# Side chains at a minibinder interface

The target is a DUF4873 domain-containing protein from Nocardiopsaceae.

Target sequence: MSGFDDDEEEYRGEVALTPLGADGEPVAEPVAARCHVAGHFSPLTGDYRWSGRLSASPGVTAAYEDGVRTVLIRTPGGDEGVATLAGPDLWGGHPVSGVGTPPYPVPRIDLGDLLD

Starting minibinder sequence: SSPKMRRNLRKLNKLKKDILQELDRLLKKAKNDKEVDKIDKEIQDKAQAGLKKIVGSEAGIPEYMEVIEDMMFRINRRVARALDRLNQ

All structures and binding changes here are computed predictions, not measurements.

## Helix 3 and the target's strands

Predicted binding after the substitutions D45L and F73Q is far worse than that of the starting design. The binder's F73, on helix 3, lies against target H36, V37, A38 and G52, while its D45, on helix 2, has no stable contact. The candidate cannot be placed reliably. Losing the ring is the likelier cause, though the two changes are not separated.

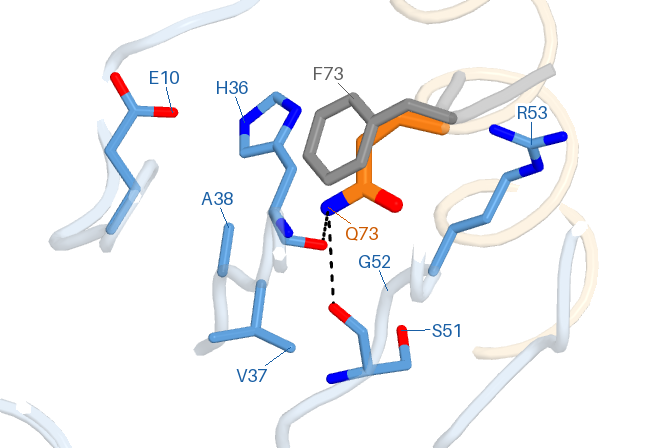
F73Q, with the old side chain in gray, the new in orange, and target residues including H36, V37, A38 and G52 in blue. These views use one predicted model apiece and draw its polar contacts as dashes; the description keeps to bonds found in a majority of the models.

When it comes to R77E, modelled binding gets much worse. The arginine forms a salt bridge with target E8 and hydrogen bonds to H40, S51 and the A38 backbone. Glutamate, shorter and oppositely charged, only grazes A38 and S51. A new backbone hydrogen bond between binder E66 and target R12 evidently cannot compensate.

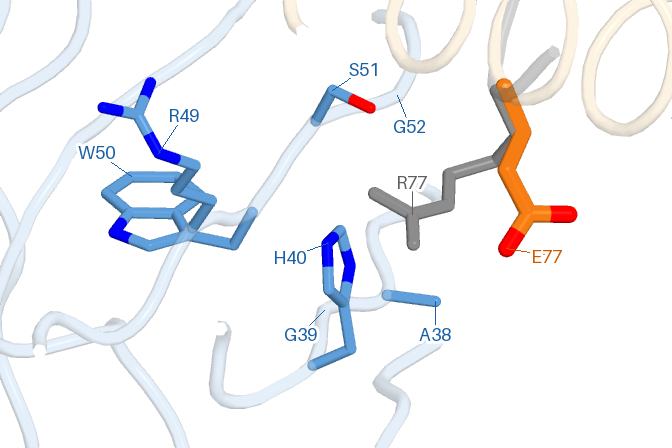
R77E beside target A38, H40 and S51.

## Helix 2 and the target's W91 loop

The predicted interface with Q48D is better than that of the starting design, and this candidate becomes the best design so far. Glutamine touches target L90, whereas aspartate touches both L90 and W91. The shorter side chain may fit this loop more closely.

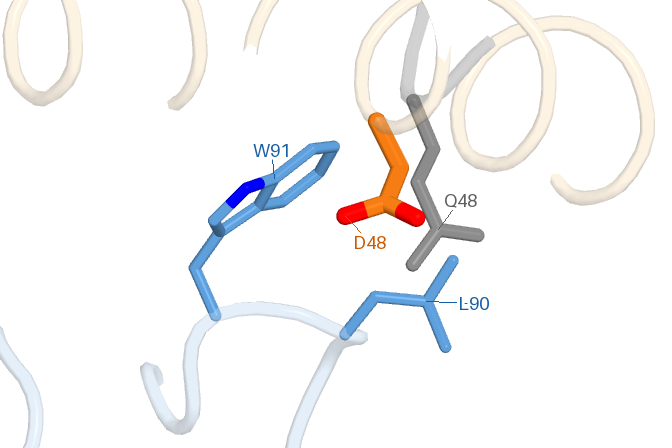
Q48D beside target L90 and W91.

## Along the strands and the neighboring loops

With R77N, the binder is expected to hold the target less tightly than the Q48D design does. Asparagine hydrogen-bonds to target S51 and the G52 backbone, but gives up the links to E8, H40 and A38. Polarity alone seems a poor replacement for arginine's reach and charge.

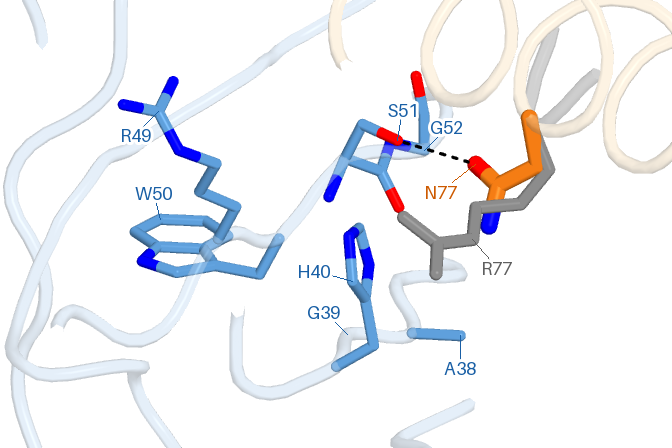
R77N near target A38, H40, S51 and G52.

After E69M and F73Y, computed affinity is far lower. Methionine cannot reproduce E69's salt bridge with target R53 and is ill suited to its hydrogen bond with S55, while tyrosine adds a hydroxyl to a packed ring. No dependable binding arrangement emerges, and either substitution could be responsible.

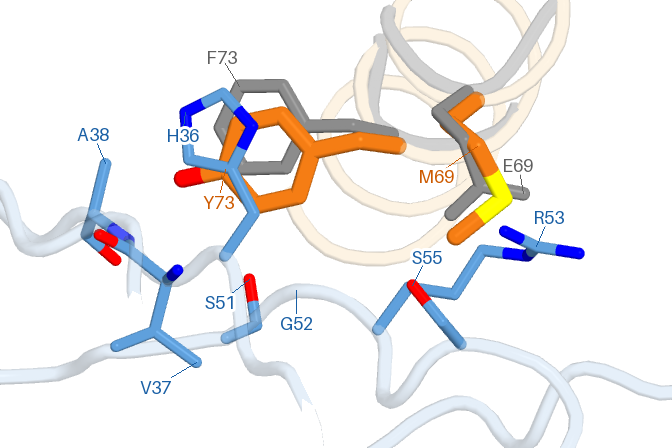
E69M and F73Y laid onto the earlier design's pose, near target H36, A38, R53 and S55.

If you make F73V, predicted binding goes down sharply. Valine touches target H36 and R53 but leaves V37, A38 and G52. The binder shifts: its M65 meets target W91 and its E69 packs against target R53, but its R77 loses the hydrogen bond to the target's A38 backbone. The ring may therefore help position the whole helix.

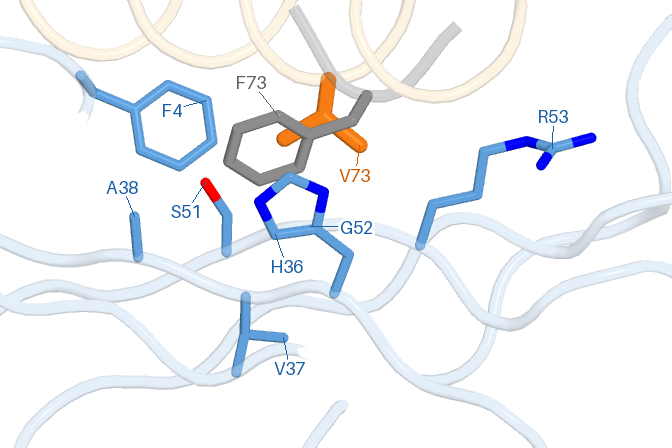
F73V among target H36, V37, A38 and R53.

Modelled binding after D48I is far worse than that of the best design so far. Isoleucine keeps target L90 but loses W91. Binder M65 and R81 gain packing, yet binder M72 leaves target R53, and the salt bridge from binder D84 to target R49 disappears. A hydrophobic neighborhood does not necessarily favor a more hydrophobic side chain.

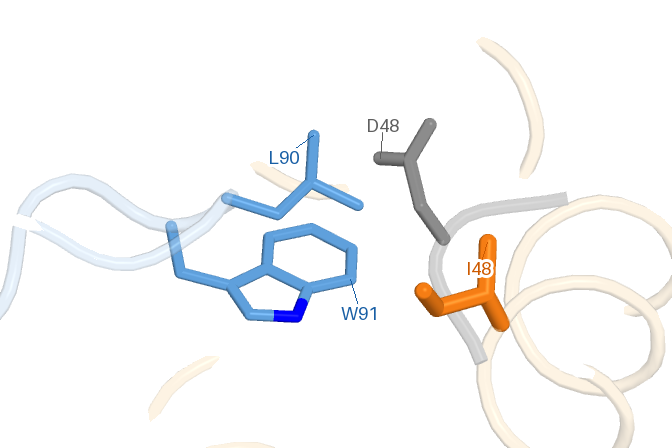
D48I next to target L90 and W91.

As for F73N, predicted binding gets much worse. The contacts with target H36, V37, A38 and G52 give way to an uncertain placement, plausibly because a small amide cannot cover the surface that the ring does.

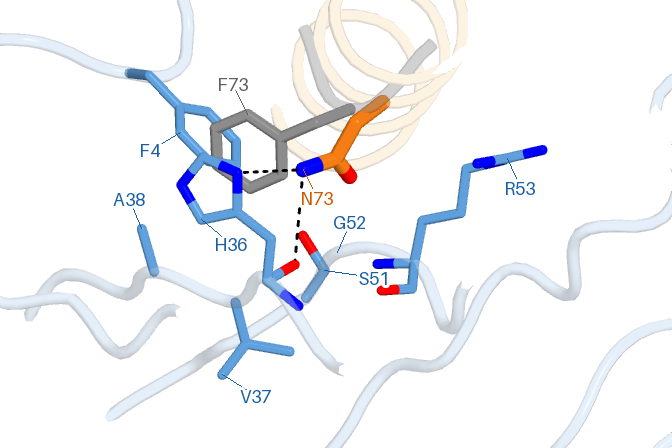
F73N facing target H36, V37, A38 and G52.

The computed interface with L51I and M72H is better than that of the best design so far, so both are carried forward with Q48D. Binder position 51 still touches target W91, and position 72 still touches R53 and W91. What is new is a hydrogen bond from binder D48 to W91. Subtle repacking around the tryptophan may allow it, but neither substitution can be credited alone.

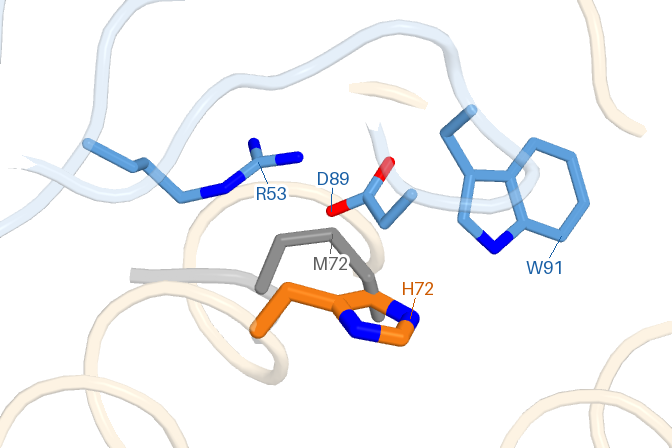
M72H with target R53, D89 and W91.

With F73I, the binder is expected to bind far less tightly. In the updated design, F73 rests on target H36, V37, G52 and R53; with isoleucine, the docking is unreliable. As with valine, a branched hydrophobic group appears not to replace a flat ring.

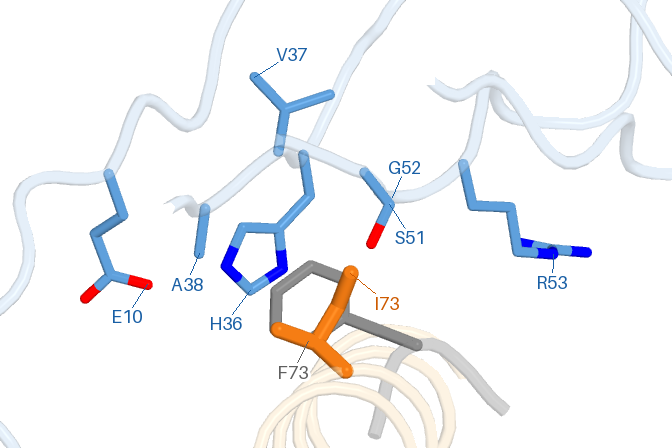
F73I near target H36, V37, G52 and R53.

After F73D, predicted affinity is much lower. No trustworthy complex is obtained. Aspartate removes the ring's packing surface and would probably pay to shed water from its charge.

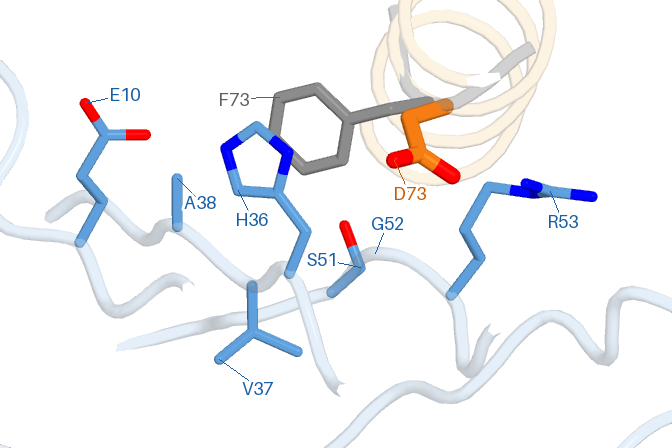
F73D overlaid on the earlier design's pose, near target H36, V37, G52 and R53.

If you make I68Y, modelled binding drops steeply. The isoleucine, on helix 3, leans on target W91, and the tyrosine candidate has no credible placement. The larger side chain may crowd the binder residues gathered around the tryptophan.

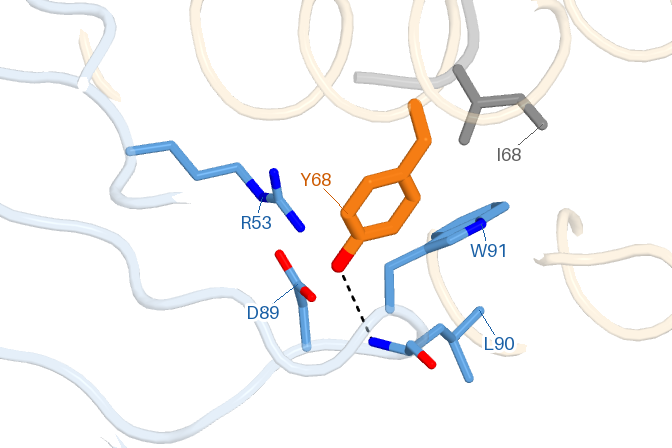
I68Y beside target D89, L90 and W91.

## Around the target's R49 and R53

Predicted binding after D84K is far worse than that of the best design so far. D84, near the end of helix 3, forms a salt bridge with target R49. Lysine would bring like charges together, which may explain why the binder can no longer be located with confidence.

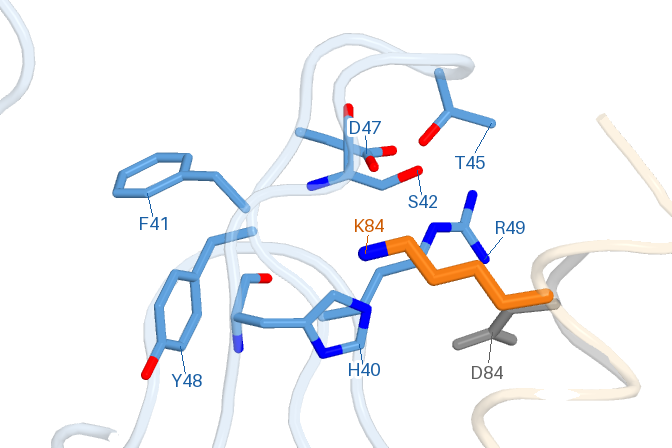
D84K superimposed on the earlier design's pose, near target H40, S42 and R49.

With E69Q and Q88L together, computed binding gets much worse. Neutralizing E69 removes its charge pairing with target R53, while the binder's terminal Q88 had been touching target L44 and T45. The resulting complex is uncertain. The salt bridge is a reasonable suspect, but its effect is not isolated.

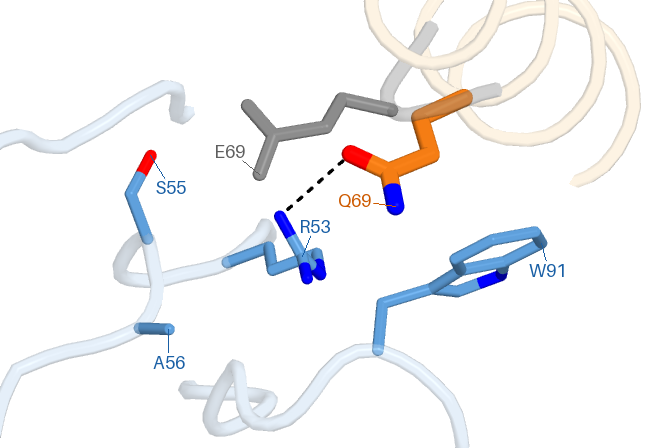
E69Q near target R53, S55 and A56.

The modelled interface with F73L is far worse than that of the best design so far. Leucine yields no reliable fit where the ring meets target H36, V37, G52 and R53. Even this conservative replacement suggests that shape matters as well as hydrophobicity.

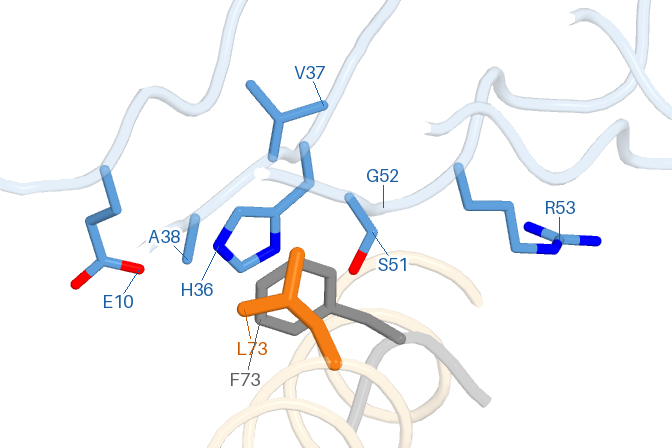
F73L alongside target H36, V37, G52 and R53.

With E69W, the binder is predicted to bind much more weakly. A bulky, neutral indole replaces the carboxylate that engages target R53 and S55, and the binding geometry becomes unclear. Lost polar contacts, crowding or both could account for this.

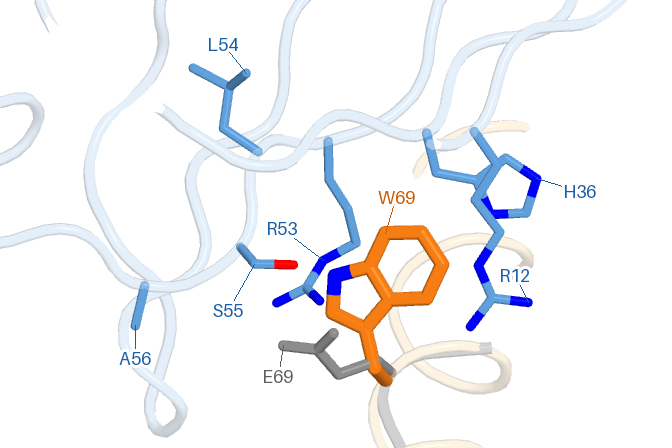
E69W laid onto the earlier design's pose, near target H36, R53 and S55.

After N76I, predicted affinity is higher, and the substitution is kept. On helix 3, asparagine touches only target P95, whereas isoleucine also reaches S51, G52 and R53. Nearby packing adjusts, with binder F73 regaining target A38 and binder R77 trading packing on target S51 for G39. Isoleucine seems to fill space that asparagine leaves open.

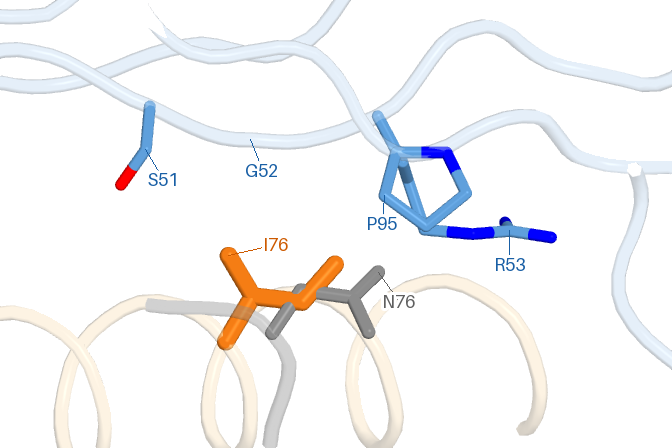
N76I among target S51, G52, R53 and P95.

If you make I76Y, computed binding goes down, so isoleucine stays. Tyrosine retains target S51, G52 and P95 but loses R53, suggesting that a compact side chain fits here better than a long aromatic one.

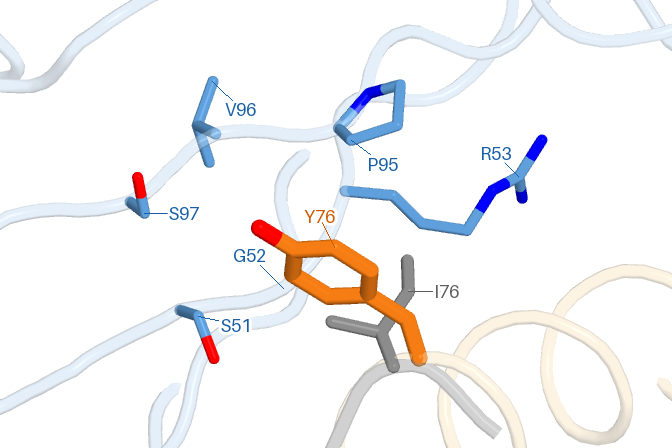
I76Y near target S51, G52, R53 and P95.

## The interface as a whole

The best design overall carries Q48D, L51I, M72H and N76I. It ranks far above the start in predicted binding, and its interface is modelled with confidence.

Final sequence: SSPKMRRNLRKLNKLKKDILQELDRLLKKAKNDKEVDKIDKEIQDKADAGIKKIVGSEAGIPEYMEVIEDMHFRIIRRVARALDRLNQ

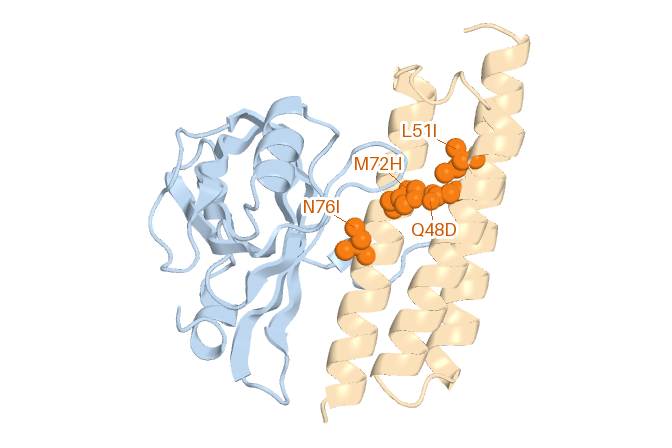
The final complex, with the target in pale blue, the binder in pale orange and side chains that differ from the start as orange spheres.

Against the target's strands, the predictions favor phenylalanine at binder position 73 and a compact hydrophobic isoleucine at 76. Polar contacts flank this core: binder E69 pairs with target R53, binder D84 with target R49, and binder R77 with target E8 and a network of hydrogen bonds. Binder R78 and R81 also form salt bridges, to target D5 and E8 respectively, though neither is varied.

Around target W91, the favored binder residues are a short hydrogen-bond acceptor, aspartate, at 48, isoleucine at 68, and I51 with H72 as a pair.

The predictions argue against aliphatic or polar replacements for F73, against removing or reversing the charges at 69, 77 and 84, and against isoleucine at 48 or tyrosine at 68 or 76.